# Designing a minibinder for a Pedobacter DUF4369 protein

Target, a DUF4369 domain-containing protein from Pedobacter: MGIKQLSISAMLMMLLPIFSLGQKAYEAIPYKGMMGHSEVRLIFADGYIGASSITLLKSNRKIKFLPDVGYVDSSKTLKFYRPLPTGTNSPDYFTLINLTEYYDKLPKSIEGSYFKDGKISKVKFFKQ

Starting binder, 81 residues: MSLKEETIREVREEIKKKLPDLEVDIREEEGNVSVFVPAEDRPLAPKVKKIVDKVKKEVIERFEKEGREPEAFMFRIMLAR

The site consists mostly of target loops. Binder helix 2 and strand 3 meet the target's Asp68 to Val72, and the strand also reaches target Gly50 and Ala51. The binder loop preceding that strand lies along the target's Pro83 to Pro85. All structures and binding effects here, however plausible, are computed and have not been measured.

## 1. T7S and M78F

Do T7S and M78F disrupt association with the target? No, predicted association improves greatly, and this design becomes the incumbent, the base for further substitutions.

Binder position 7, in helix 1, has no lasting target contact either way. In strand 3, Met78 rests against target Gly50 and Ala51, whereas Phe78 meets Tyr48 and Gly50. Binder Glu71 also gains a backbone hydrogen bond to target Gly87. This step cannot credit either substitution alone.

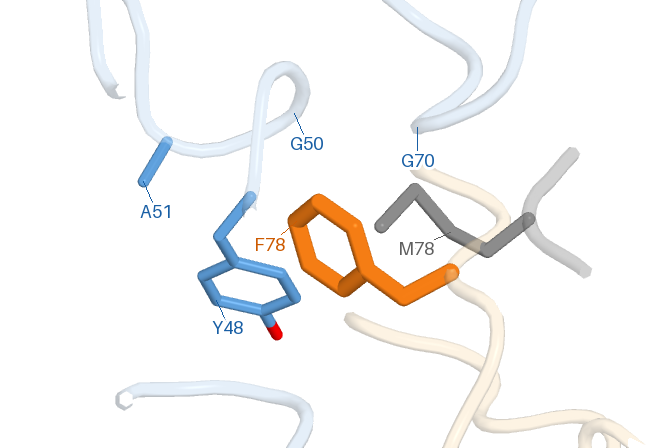
M78F near target Tyr48, Gly50, Ala51 and Gly70, with the old side chain gray, the new one orange and target residues blue. These views use one predicted model apiece and draw its polar contacts as dashes; the text follows the consensus of the predictions, so the two can differ.

## 2. S2T

True or false: S2T costs some binding? False; predicted binding improves, and Thr2 is kept. Neither serine nor threonine at this loop position steadily touches the target, so contacts do not explain the gain.

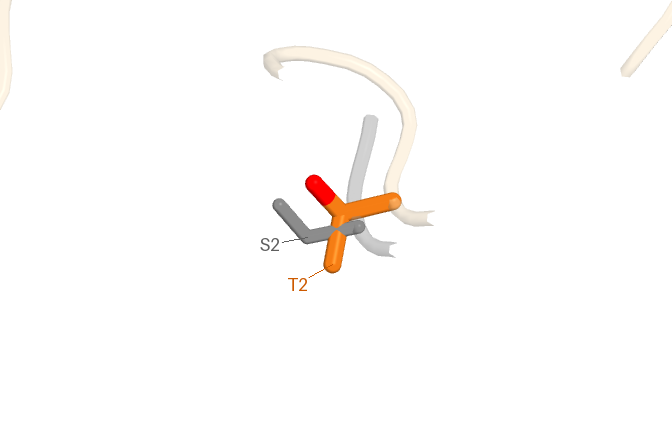
S2T, with no target residue close enough to draw.

## 3. P70M

What is the expected effect of P70M? It is expected to diminish binding sharply.

Binder Pro70 sits against target Thr86, while methionine only grazes target Pro85. Binder Glu71 also loses its backbone hydrogen bond to that proline, suggesting that a flexible side chain seats this loop poorly.

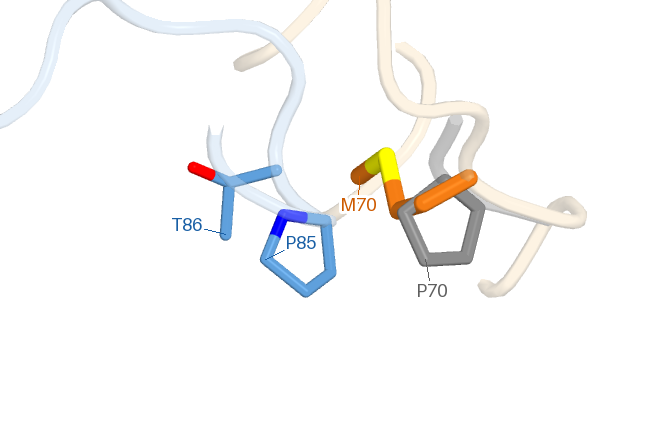
P70M beside target Pro85 and Thr86.

## 4. K49P

How does K49P alter the interaction? The predicted interaction is greatly diminished.

In binder helix 2, Lys49 forms a salt bridge with target Asp68 and touches Val69. The variant has no reliable placement. Proline removes the charge and probably distorts the helix.

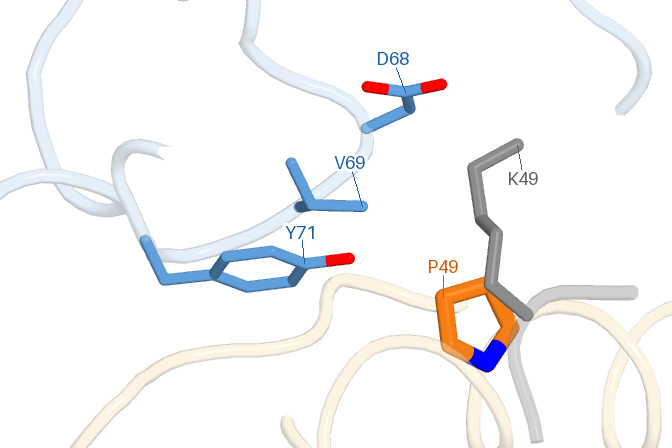
K49P beside target Asp68, Val69 and Tyr71.

## 5. F75Y

Does F75Y disrupt association? Yes, severely, according to the prediction.

Either ring in strand 3 only brushes target Asp68, but binder Ile60, Pro70 and Met74 lose contact with target Thr88, Thr86 and Arg82, respectively. The added hydroxyl may disturb the binder's own packing.

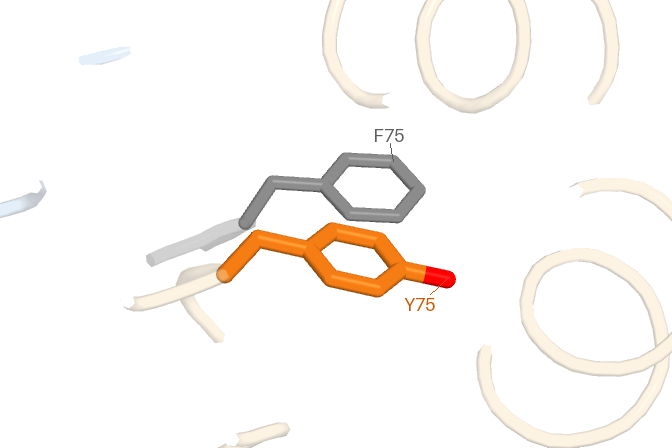
F75Y, with no target residue near enough to show.

## 6. E71Y

True or false: E71Y costs some binding? True, much of the predicted binding is lost.

Binder Glu71 hydrogen-bonds backbone to backbone with target Pro85 and Gly87; the variant's placement is uncertain. Those bonds do not use the side chain, so tyrosine may act by reshaping the loop.

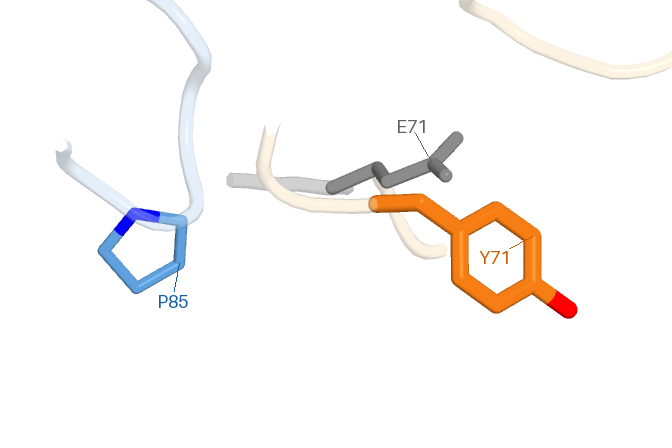
E71Y beside target Pro85.

## 7. P70L

What should we expect from P70L? It is expected to enhance binding, and Leu70 joins the incumbent.

Leucine preserves proline's contact with target Thr86. Binder Lys49, Ala72 and Met74 gain packing against target Asp68, Leu84 and Asn89, respectively, although some packing against target Gly87 and Arg82 goes. A branched, nonpolar side chain may let the loop settle more favorably.

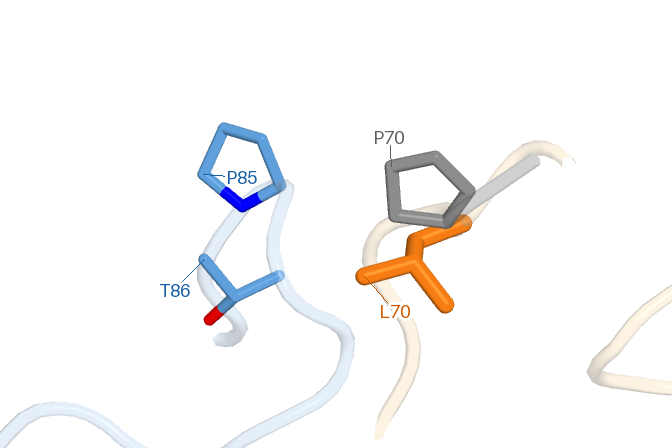
P70L beside target Pro85 and Thr86.

## 8. L79F

How does L79F change the interaction? The modelled interaction is much weaker.

Both side chains lie against target Tyr71 from strand 3, but binder Lys49 loses its packing against target Asp68. The larger ring may nudge the binder out of position.

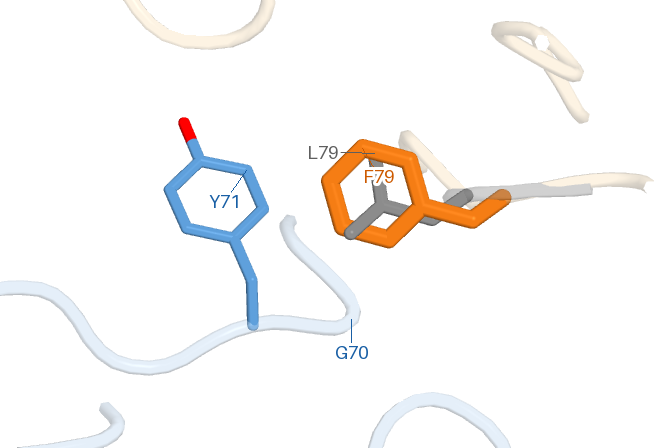
L79F beside target Gly70 and Tyr71.

## 9. L70G

Does L70G disrupt association? Yes, predicted association falls steeply.

Leucine's contact with target Thr86 dwindles to a light touch on Pro85 and Thr86, and binder Met74 leaves target Asn89. Glycine offers no side chain for packing and probably loosens the loop.

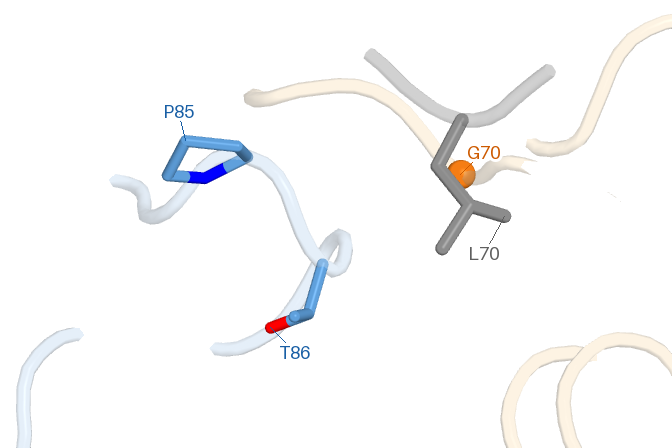
L70G beside target Pro85 and Thr86.

## 10. K56Y

True or false: K56Y costs some binding? True, and the predicted loss is large.

From helix 2, binder Lys56 hydrogen-bonds to the backbone of target Gly87; tyrosine merely leans against it. Binder Glu71 also loses its backbone bonds to target Pro85 and Gly87. New packing elsewhere apparently cannot replace this polar network.

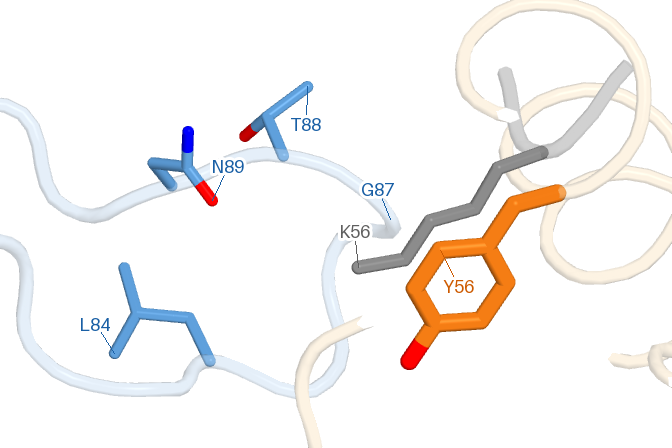
K56Y near target Leu84, Gly87, Thr88 and Asn89.

## 11. A45E

What is the expected effect of A45E? It is expected to diminish binding greatly.

Binder Ala45, in helix 2, nestles against target Tyr71, and the variant finds no convincing bound arrangement. Glutamate is probably too large and too polar for this spot.

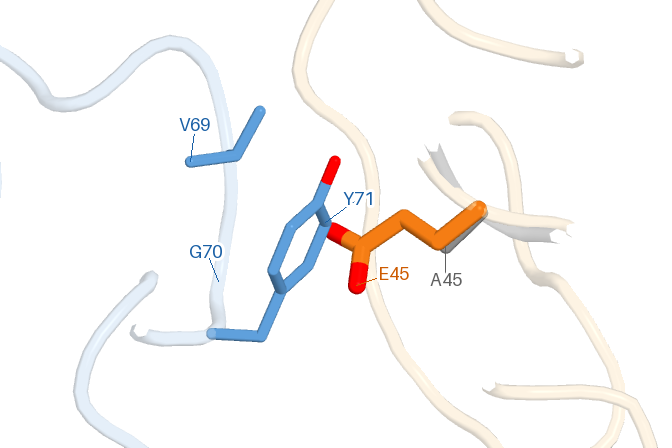
A45E overlaid on the earlier design's pose, near target Val69, Gly70 and Tyr71.

## 12. L70G and E71W

How do L70G and E71W alter the interaction? They greatly diminish it in the prediction.

The incumbent's loop residues touch target Thr86 and bond to Pro85 and Gly87, but the variant cannot be placed reliably. L70G already fares badly alone, so tryptophan's share is unknown.

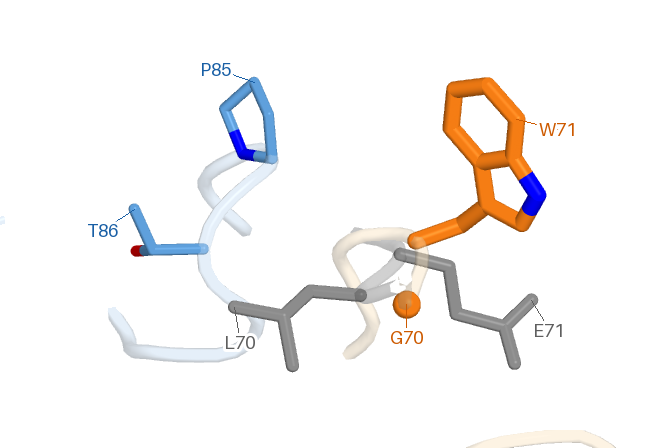
L70G and E71W overlaid on the earlier pose, beside target Pro85 and Thr86.

## 13. L70M and F75Y

Do L70M and F75Y disrupt association? Yes, computed association is badly disrupted.

Binder Leu70 meets target Thr86 and binder Phe75 skims target Asp68; their replacements leave the binding geometry unresolved. Met70 and Tyr75 each fare poorly in earlier steps, and combining them brings no rescue.

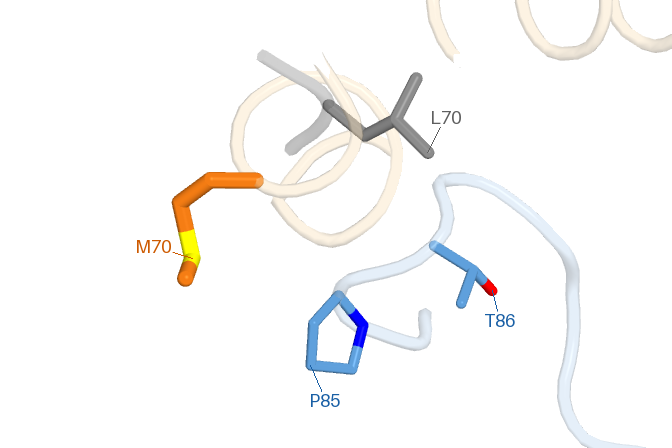
L70M overlaid on the earlier pose, beside target Pro85 and Thr86.

## 14. L70K

True or false: L70K costs some binding? True, predicted binding drops sharply.

Where leucine rests on target Thr86, lysine scarcely meets it or Pro85, and binder Glu71 loses its backbone bonds to the target. As with methionine, a long, flexible chain seems to support this loop poorly.

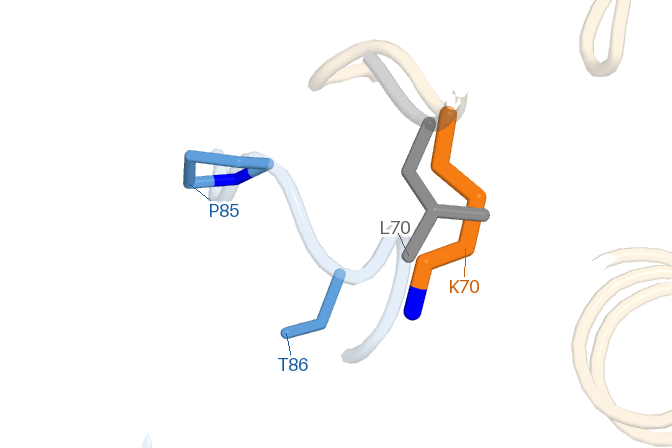
L70K beside target Pro85 and Thr86.

## 15. F78M

What should we expect from F78M? It is expected to have little effect, and the incumbent keeps Phe78.

Both side chains now contact target Tyr48 and Gly50, so an aromatic ring appears unnecessary here. This reversal cautions against attributing the gain in step 1 to phenylalanine alone.

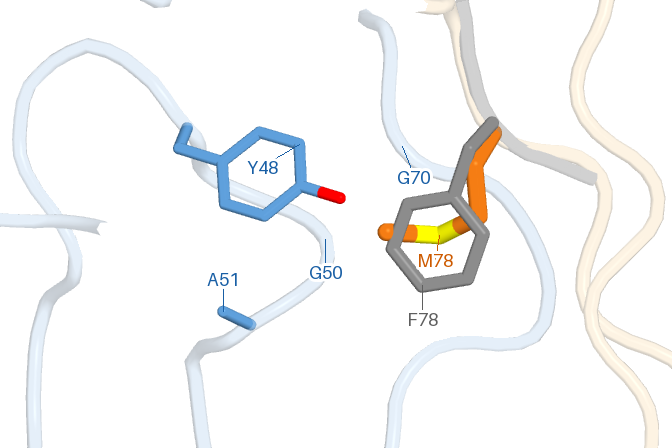
F78M near target Tyr48, Gly50, Ala51 and Gly70.

## 16. L3V and F73M

How do L3V and F73M alter the interaction? The predicted interaction is far weaker.

Binder Leu3, in helix 1, and Phe73, in the loop, only brush the target around Gly87, yet the variant has no dependable placement. They may support the binder's fold, but their effects cannot be separated.

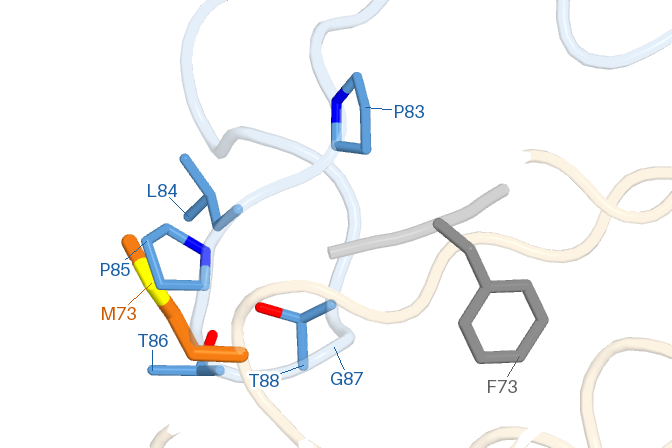
F73M overlaid on the earlier pose, along target Pro83 to Thr88.

## 17. D21G

Does D21G disrupt association? No, predicted association is essentially unaffected, and Asp21 stays.

This binder loop position makes no persistent target contact with either residue. Binder Met74 loses contact with target Leu66 at no evident cost.

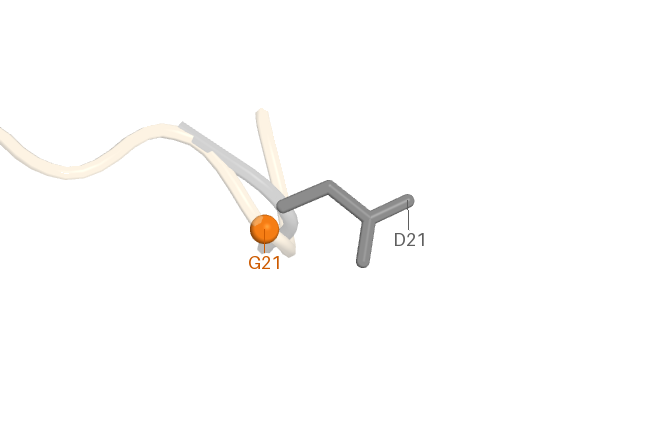
D21G, with no target residue close enough to draw.

## 18. K47E

True or false: K47E costs some binding? False; predicted binding is about the same, and Lys47 stays.

Neither residue at this helix 2 position steadily engages the target, which probably explains why the charge reversal is tolerated.

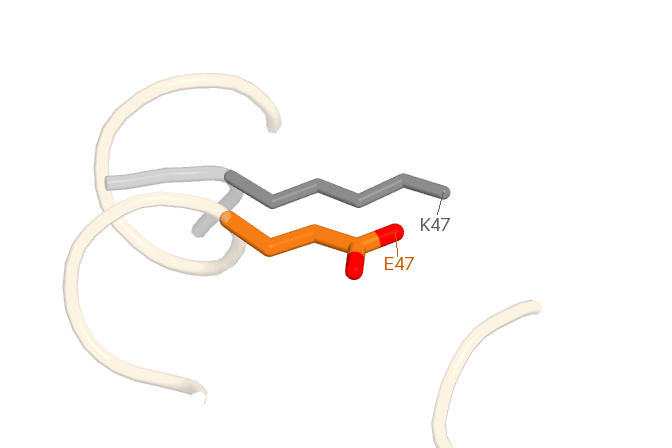
K47E, with no target residue near enough to show.

## 19. F36Y

What is the expected effect of F36Y? Binding is expected to change little, so the incumbent stands.

In binder strand 2, Phe36 grazes target Tyr48, and tyrosine also brushes target Gln23. The interface's edge seems to have room for the hydroxyl without rewarding it.

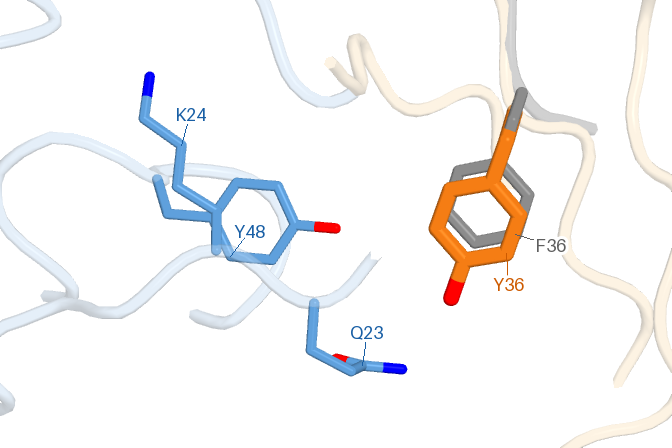
F36Y near target Gln23, Lys24 and Tyr48.

## What this target wants from a binder

The best design comes from step 7 and carries S2T, T7S, P70L and M78F. It is predicted to bind far better than the start, with a confidently modelled interface.

Its sequence: MTLKEESIREVREEIKKKLPDLEVDIREEEGNVSVFVPAEDRPLAPKVKKIVDKVKKEVIERFEKEGRELEAFMFRIFLAR

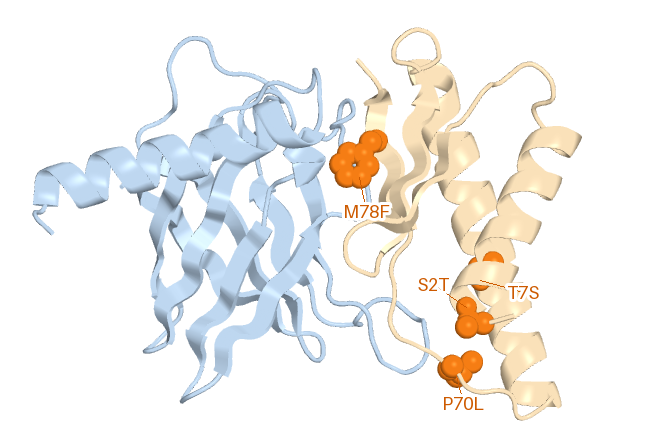
The final complex, with the target pale blue, the binder pale orange and side chains that differ from the start as orange spheres.

The predictions favor a binder that pairs with the target's exposed backbone. Binder Ile77 bonds to target Asp68 and Gly70, and binder Glu71 to target Pro85 and Gly87. Binder Arg42, Lys56 and Arg76 also bond to target backbone, while Arg42 and Lys49 form salt bridges with target Glu101 and Asp68, respectively. The roles of binder Arg42, Arg76 and Ile77 rest on modelled contacts alone, as does the broad packing of Met74.

Against target Tyr71, the predictions favor a small residue at binder position 45 and leucine over phenylalanine at 79. Against target Thr86, they favor a compact nonpolar residue at binder position 70, leucine ahead of proline. Binder position 78 accepts phenylalanine or methionine.

Within the binder, they disfavor glycine, methionine or lysine at 70, proline in place of Lys49, and tyrosine in place of Lys56, Glu71 or Phe75. They also argue against changing Leu3 and Phe73 together: a residue with little target contact is not necessarily free to change.